Designing a nanobody against an integrating conjugative element protein

The target is an integrating conjugative element protein from a Chromatiales bacterium, possibly a single domain of it.

Target sequence: MLWLWCVPLLAGGAYQGFSAPQITFPVETPGMQAAIGVIDRELAHPPLRSIAILGADDISVQWLKINRGYLKSLGAIGIVVNVESFEQLEILRSYSSIPLIALSGAWAIEHYGVVYPVLIDARAGRLRQ

Starting binder, a 120-residue nanobody: QVQLQESGGGLVQAGGSLRLSCAASGRTSSIKVMAWFRQTPGKEREFVAAISLDDGTTLYADSVKGRLTISRGNAKNTVSLQMNVLKPDDTAVYYCAAADSYSVMNFDYWGQGTQVTVSS

Co-folded model of the target and the binder:
């Protein structure tokens, strides 16, 4: 619930006229971990905007790079659910075609699972890796 | 509309090397990512490696990192998988897969597969 509220504000003009909440590092989500598998399933209630969920690990970095064209074409926003420091987040941002925010991912576990990177693809209505 | 053809599979002793190739034909102009998956009987397909055809960015499963290398071939829309220090656990059918510019790790096109068998 809270992340949905924050994501539109960060994606729109809020960046210019709205201060983001202070982030305390590390940002951790103990129930989620990096892995690559075959994830492709229908979303019952696709969000208005596509969301990438990722960490600061090598898998997430390579995933961001390999998918940068598609993520940009969607206008997606990335949520980094495990990251140790602001410096690590800035390194991730340097590889990214989309805005990245650091936010604990507990909100995502029930509906989107425990593995990242994943894409909540609003255009296709699917959860994809 | 896109056909993928794997080659290079076979029998090899543990510690040995093998090079798989995959060529895409048909309406290939939209293909942006090519990948290798593998499958042992009774298990789901497992991701091995992927490469962007645009810039060569690679992604590897942890289980193969440092031993298997995906690269773009000299021919257009061709990829290879160099497999070094092979282990019996690498025995599987290896599938080539491809995705267009609007798919992310969700592959629409698949080859028939090539068998790799690693003996002790």
């Amino acid at each position: 619930m809270l992340w949905l509220w924050c994501v539109p504000l960060l994606a729109g003009g809020a960046y210019q006229g709205f201060s983001a909440p202070q982030i305390t590092f590390p940002v951790e989500t103990p129930g989620m971990q990096a892995a690559i598998g075959v994830i492709d399933r229908e979303l019952a209630h696709p969000p208005l905007r596509s969301i990438a969920i990722l960490g600061a690990d090598d898998i997430s970095v390579q995933w961001l790079k390999i998918n940068r064209g598609y993520l940009k074409s969607l206008g997606a926003i990335g949520i980094v659910v495990n990251v140790e420091s602001f410096e690590q987040l800035e390194i991730l941002r340097s590889y990214s075609s989309i805005p990245l925010i650091a936010l604990s991912g507990a909100w995502a576990i029930e509906h989107y699972g425990v593995v990242y990177p994943v894409l909540i693809d609003a255009r296709a209505g699917r959860l994809r890796q | 509309q896109v056909q993928l053809q794997e080659s290079g599979g076979g029998l090899v002793q543990a510690g040995g090397s093998l090079r798989l190739s995959c060529a895409a034909s048909g309406r290939t102009s939209s293909i942006k990512v090519m990948a290798w998956f593998r499958q042992t009987p009774g298990k789901e397909r497992e991701f091995v490696a992927a490469i962007s055809l645009d810039d060569g960015t690679t992604l590897y499963a942890d289980s193969v990192k440092g031993r298997l290398t995906i690269s773009r071939g000299n021919a257009k829309n061709t990829v290879s998988l160099q497999m070094n220090v092979l282990k019996p656990d690498d025995t599987a059918v290896y599938y080539c897969a491809a995705a267009d510019s609007y798919s992310v790790m969700n592959f629409d096109y698949w080859g028939q597969g090539t068998q790799v068998t690693v003996s002790s």

The site on the target comprises a largely helical stretch from Ile59 to Tyr70, loop residues around Ile36, and Leu119, Arg128 and Gln129 near the C-terminus. Numbering runs sequentially along each chain and follows no antibody scheme.

Every structure, and every verdict on whether a mutation helps, harms or preserves binding, comes from computation rather than measurement. Each mutant is made from, and compared with, the best design so far, called the parent sequence.

Mutant 1. Problem: The binder's Ser103, in CDR3, only grazes the target's Asn67 and Tyr70. What does p.Ser103Leu do? Solution: Predicted affinity falls, and the parent sequence stays. The mutant has no reliably modelled pose. The position may have less room for a large side chain than its light contacts suggest.

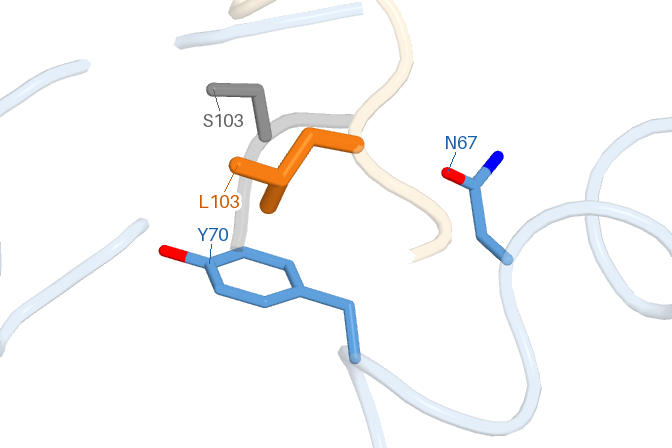
The p.Ser103Leu mutation beside target Asn67 and Tyr70, with the old side chain gray, the new one orange and target residues blue, as in all close-ups. Each close-up shows one of several predicted models, with close polar atoms joined by dashes; the discussion ignores those that don't recur across predictions.

Mutant 2. Problem: Asn106 in the binder's CDR3 rests against the target's Asp40. How does p.Asn106Met fare? Solution: It is predicted to weaken binding and is dropped. Its placement is uncertain, but a polar amide plausibly suits an acidic neighbor better than hydrophobic methionine does.

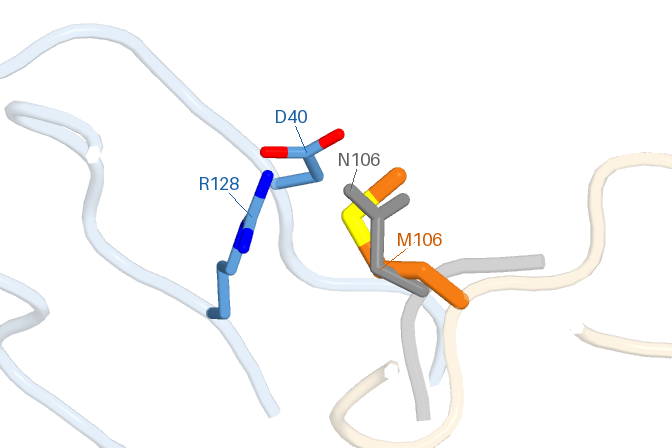
The p.Asn106Met mutation with target Asp40 and Arg128.

Mutant 3. Problem: What if the binder's Ser103, lightly touching the target's Asn67 and Tyr70, gains a charge through p.Ser103Asp? Solution: Predicted affinity decreases, so serine remains. No dependable pose emerges. Aspartate may be too large here, and its charge would be costly to shield from water.

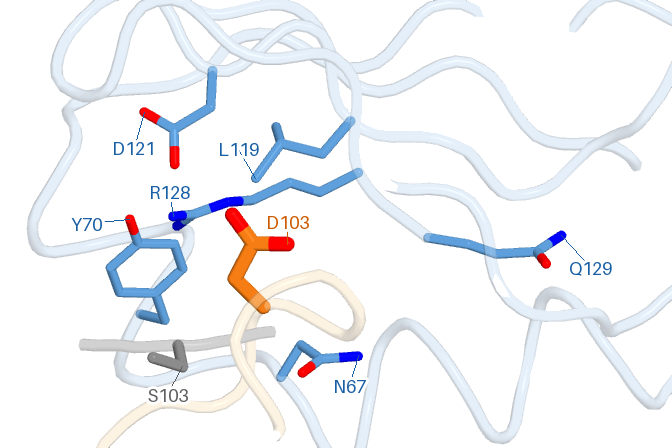
The p.Ser103Asp mutant laid onto the parent's pose, near target Asn67, Tyr70 and Arg128.

Mutant 4. Problem: The mutation p.Ser103Ile puts a β-branched side chain at the same binder position, next to the target's Asn67 and Tyr70. What follows? Solution: It is predicted to impair binding and is discarded. Again the pose is unresolved. Three larger residues of differing chemistry have now done worse than serine, suggesting a size limit.

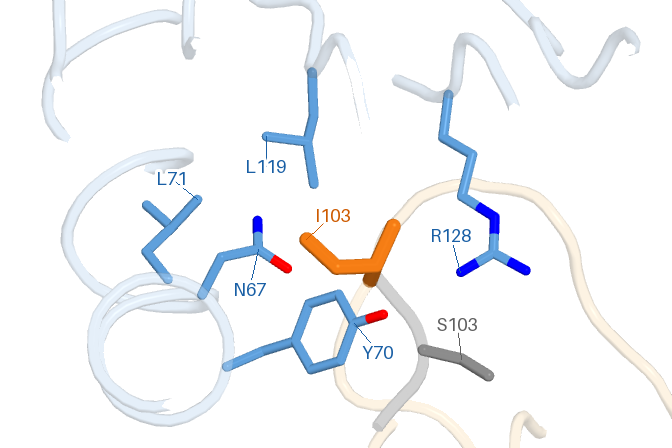
The p.Ser103Ile mutation with target Asn67, Tyr70, Leu71, Leu119 and Arg128.

Mutant 5. Problem: Ser52 in the binder's CDR2 just brushes the target's Ile66. What is the effect of p.Ser52Asp? Solution: Predicted affinity rises, and this mutant becomes the parent sequence. Asp52 forms a salt bridge with the target's Arg68, which already pairs with the binder's Asp55 in the starting design. The added attraction apparently outweighs a lost contact between the binder's Thr57 and the target's Ile66.

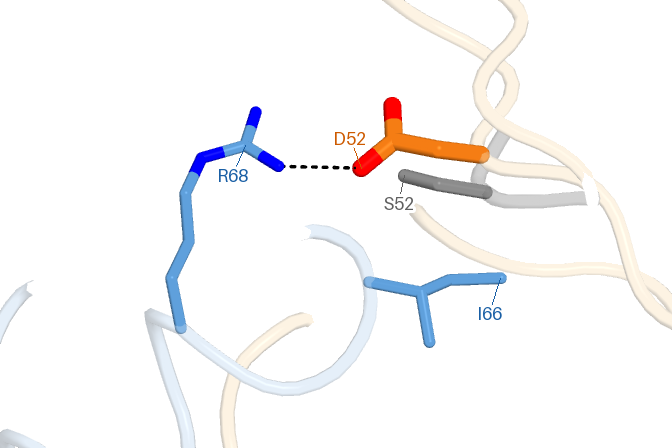
The p.Ser52Asp mutation with target Ile66 and Arg68.

Mutant 6. Problem: The binder's Leu59, in CDR2, lies against the target's Ile36, Trp63 and Ile66. What happens with p.Leu59Asp? Solution: Predicted affinity falls sharply, and leucine is kept. The complex cannot be modelled with confidence. A carboxylate among these nonpolar side chains would probably give up both hydration and hydrophobic packing.

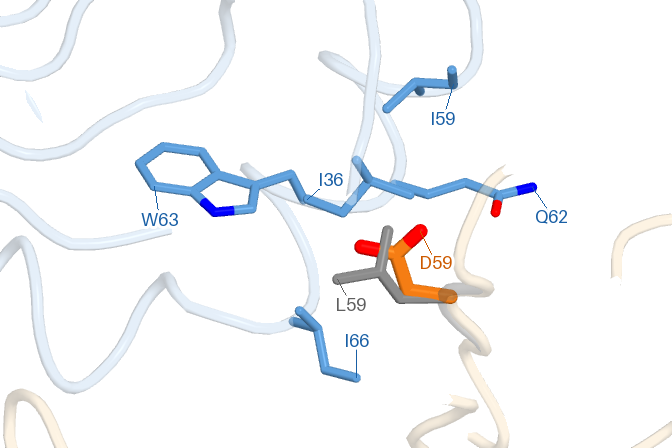
The p.Leu59Asp mutant laid onto the parent's pose, near target Ile36, Trp63 and Ile66.

Mutant 7. Problem: Met105 in the binder's CDR3 sits among the target's Trp63, Asn67, Tyr70, Leu119, Arg128 and Gln129. How does p.Met105Phe compare? Solution: It is predicted to strengthen binding greatly and joins Asp52 in the parent sequence. Phe105 keeps those neighbors and adds a backbone hydrogen bond to the target's Arg128. Elsewhere, the binder's Thr57 now meets the target's Gln62, while the binder's Tyr102 packs against the target's Arg68 and hydrogen-bonds to Gly69, backbone to backbone. A rigid, nonpolar ring likely fills this partly aromatic pocket better than flexible methionine, settling the surrounding loop.

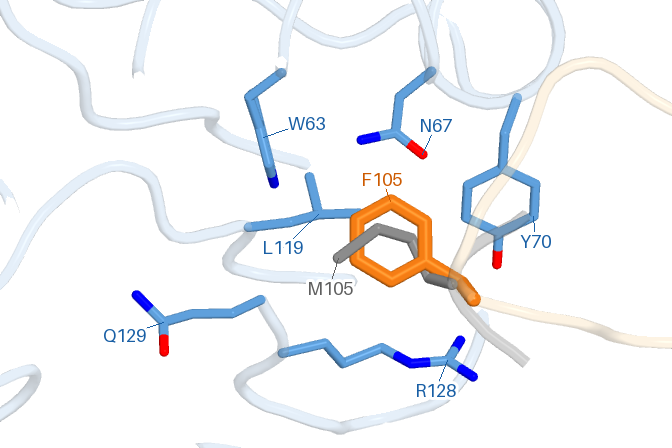
The p.Met105Phe mutation with target Trp63, Asn67, Tyr70, Leu119, Arg128 and Gln129.

Mutant 8. Problem: Ser101 in the binder's CDR3 makes no lasting contact with the target. What comes of p.Ser101Ile? Solution: Predicted affinity decreases steeply, so the parent sequence stands. The mutant has no trustworthy pose, and the contacts do not explain the loss. One possibility is that isoleucine disturbs the shape of the loop.

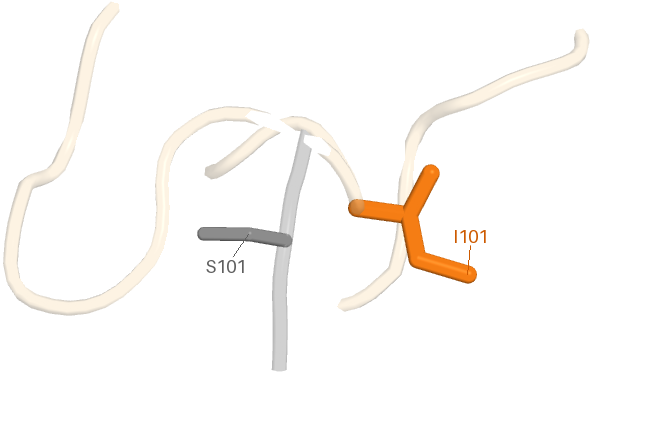
The p.Ser101Ile mutant laid onto the parent's pose, with no target residue close enough to draw.

Mutant 9. Problem: The binder's Phe105 occupies the target pocket lined by Trp63, Tyr70 and Leu119, and its backbone bonds to Arg128. What does adding a hydroxyl through p.Phe105Tyr do? Solution: It is predicted to impair binding severely and is not kept. The binder shifts position, Tyr105 finds no steady partner, and the salt bridge from the binder's Asp55 to the target's Arg68 disappears. The pocket may lack the space or a hydrogen-bond partner for the hydroxyl.

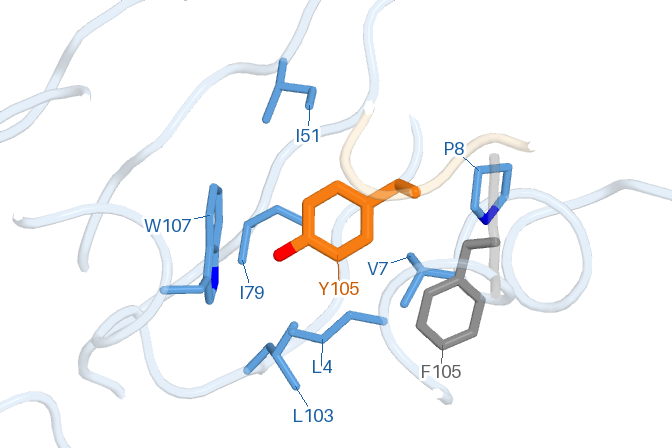
The p.Phe105Tyr mutation with the old binder laid onto the new pose, near target Leu4, Val7, Pro8 and Trp107.

Mutant 10. Problem: Tyr102 in the binder's CDR3 leans on the target's Arg68 and forms main-chain hydrogen bonds with Gly69 and Tyr70. What is expected of p.Tyr102Trp? Solution: Predicted affinity falls a long way, and tyrosine stays. No convincing pose is found. The bulkier indole may keep the two backbones from coming close enough to pair.

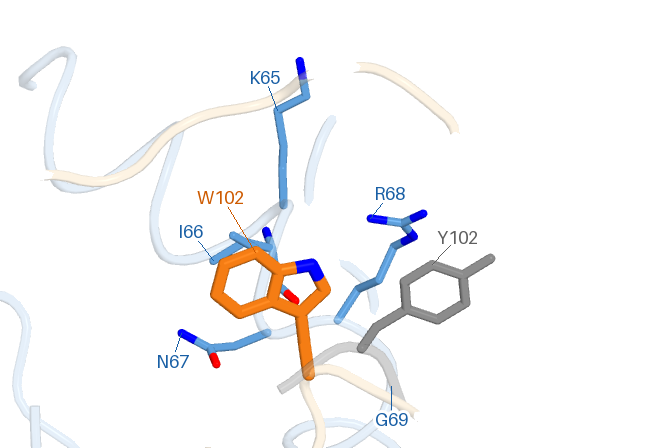
The p.Tyr102Trp mutant laid onto the parent's pose, near target Lys65 through Gly69.

Mutant 11. Problem: In the current parent sequence, the binder's Leu59 contacts the target's Ile36 and Trp63. How does p.Leu59Arg perform? Solution: It is predicted to weaken binding markedly and is set aside. Its binding mode is undetermined. Both charges have now fared badly here, which suggests that this patch needs a nonpolar partner.

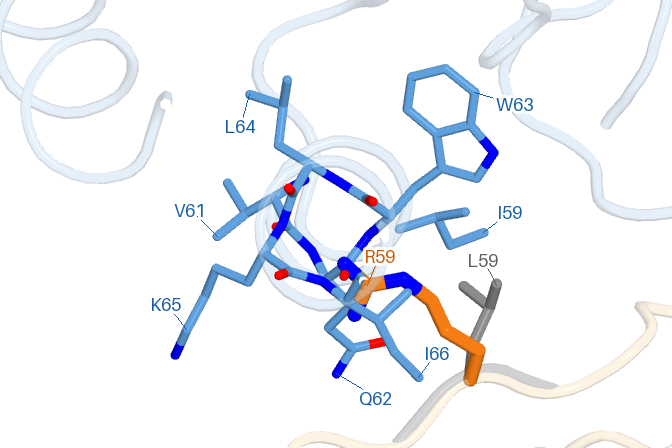
The p.Leu59Arg mutant laid onto the parent's pose, near target Ile59, Gln62, Trp63 and Ile66.

Mutant 12. Problem: The binder's Tyr102 touches the target's Arg68 and pairs with the backbone of Gly69 and Tyr70. What results from p.Tyr102Asn? Solution: Predicted affinity is essentially unchanged, and the parent sequence is retained. Asn102 preserves both the packing and the hydrogen bonds. The position seems to work mainly through its backbone, so the ring is dispensable, although tryptophan appears too large.

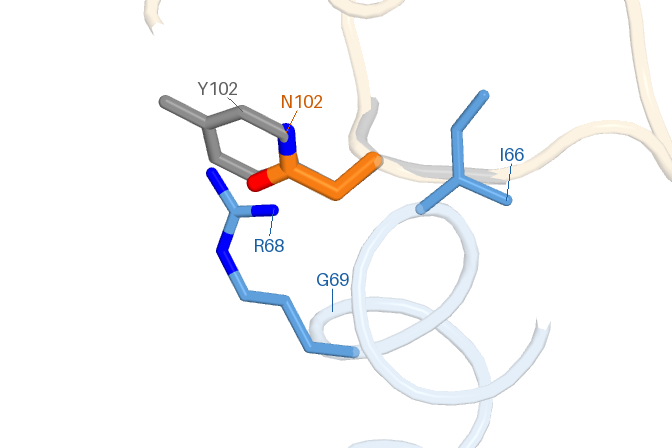
The p.Tyr102Asn mutation with target Ile66, Arg68 and Gly69.

Mutant 13. Problem: What does p.Phe105Gln do to the binder, replacing the ring that nestles among the target's Trp63, Tyr70 and Leu119? Solution: Predicted affinity decreases greatly, so phenylalanine remains. The mutant cannot be placed reliably. Glutamine is close to methionine in size but polar, and taken with the tyrosine result, this suggests that the pocket disfavors polar tips.

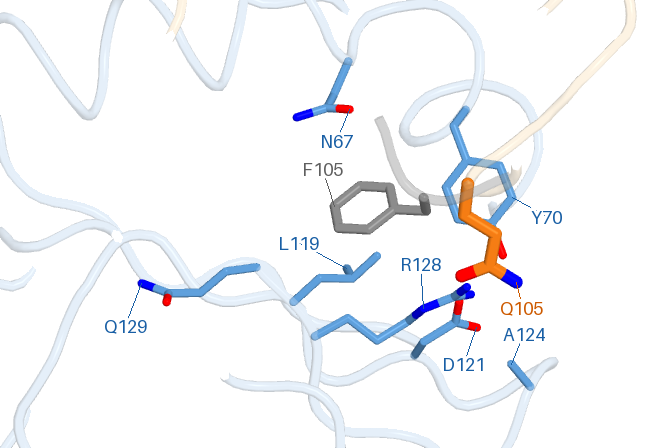
The p.Phe105Gln mutant laid onto the parent's pose, near target Tyr70, Leu119, Arg128 and Gln129.

Mutant 14. Problem: Val104 in the binder's CDR3 presses on the target's Ile66 and makes a backbone hydrogen bond to Asn67. What is the outcome of p.Val104Ala? Solution: It is predicted to impair binding heavily and is rejected. The model settles on no clear pose. Alanine could make the same backbone bond, so the loss probably reflects valine's hydrophobic packing or its support of the loop's shape.

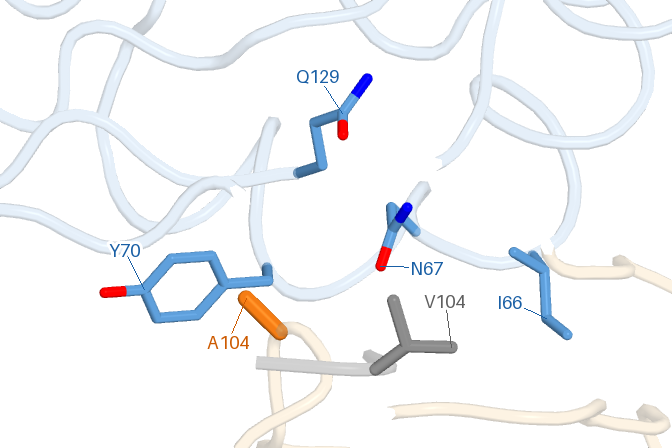
The p.Val104Ala mutant laid onto the parent's pose, near target Ile66, Asn67, Tyr70 and Gln129.

Mutant 15. Problem: The binder's Ser103 now hydrogen-bonds to the target's Ile66, backbone to backbone, and touches Tyr70. What about p.Ser103Gly? Solution: Predicted affinity holds about level, and the parent sequence keeps serine. Gly103 retains the bond to the target's Ile66 but loses the Tyr70 contact. The serine side chain seems to add little, consistent with a position that chiefly needs to stay small.

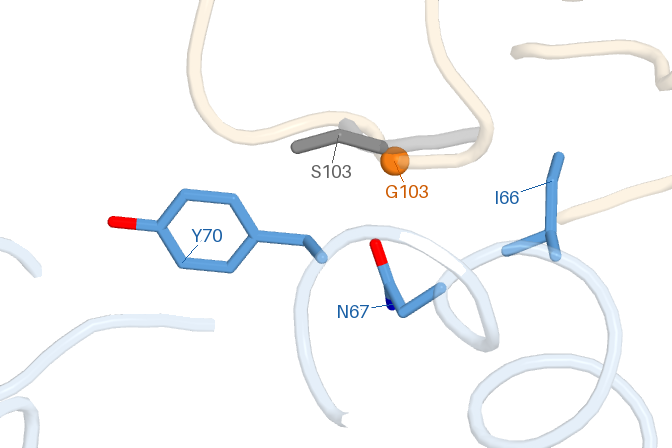
The p.Ser103Gly mutation with target Ile66, Asn67 and Tyr70.

The best design overall is mutant 7, carrying p.Ser52Asp and p.Met105Phe. Its predicted affinity is far higher than that of the starting binder, and its interface is modelled with confidence.

Final sequence: QVQLQESGGGLVQAGGSLRLSCAASGRTSSIKVMAWFRQTPGKEREFVAAIDLDDGTTLYADSVKGRLTISRGNAKNTVSLQMNVLKPDDTAVYYCAAADSYSVFNFDYWGQGTQVTVSS

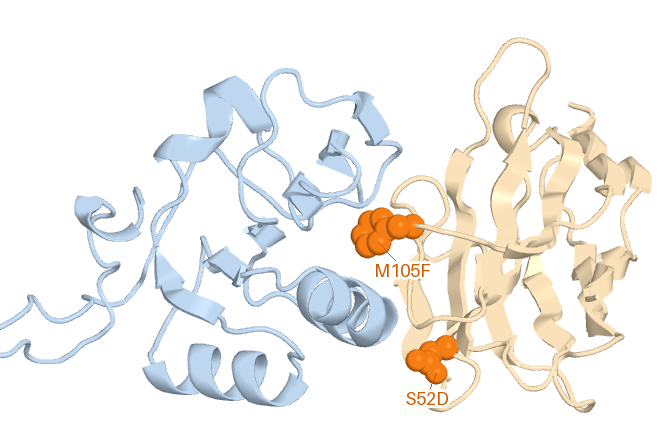
The whole final complex, with the target pale blue, the binder pale orange and the side chains that differ from the start as orange spheres.

For this target, the predictions favor a CDR3 that combines hydrophobic packing with backbone hydrogen bonds. Phenylalanine is the best residue tried at binder position 105, in the pocket formed by the target's Trp63, Tyr70, Leu119 and their neighbors, and valine at 104 covers the target's Ile66. Binder positions 102 and 103 pair with the target's backbone, with tyrosine or asparagine serving at 102 and serine or glycine at 103.

In CDR2, the predictions favor aspartate at 52, joining Asp55 around the target's Arg68, and nonpolar leucine at 59 against the target's Ile36 and Trp63. The binder's Val33, Phe47, Thr57 and Asp62 also contact the target, but were not varied.

The binder changes to avoid, by these predictions, are a charge at 59, isoleucine at 101, tryptophan at 102, larger side chains at 103, trimming 104 to alanine, a polar tip at 105 and methionine at 106.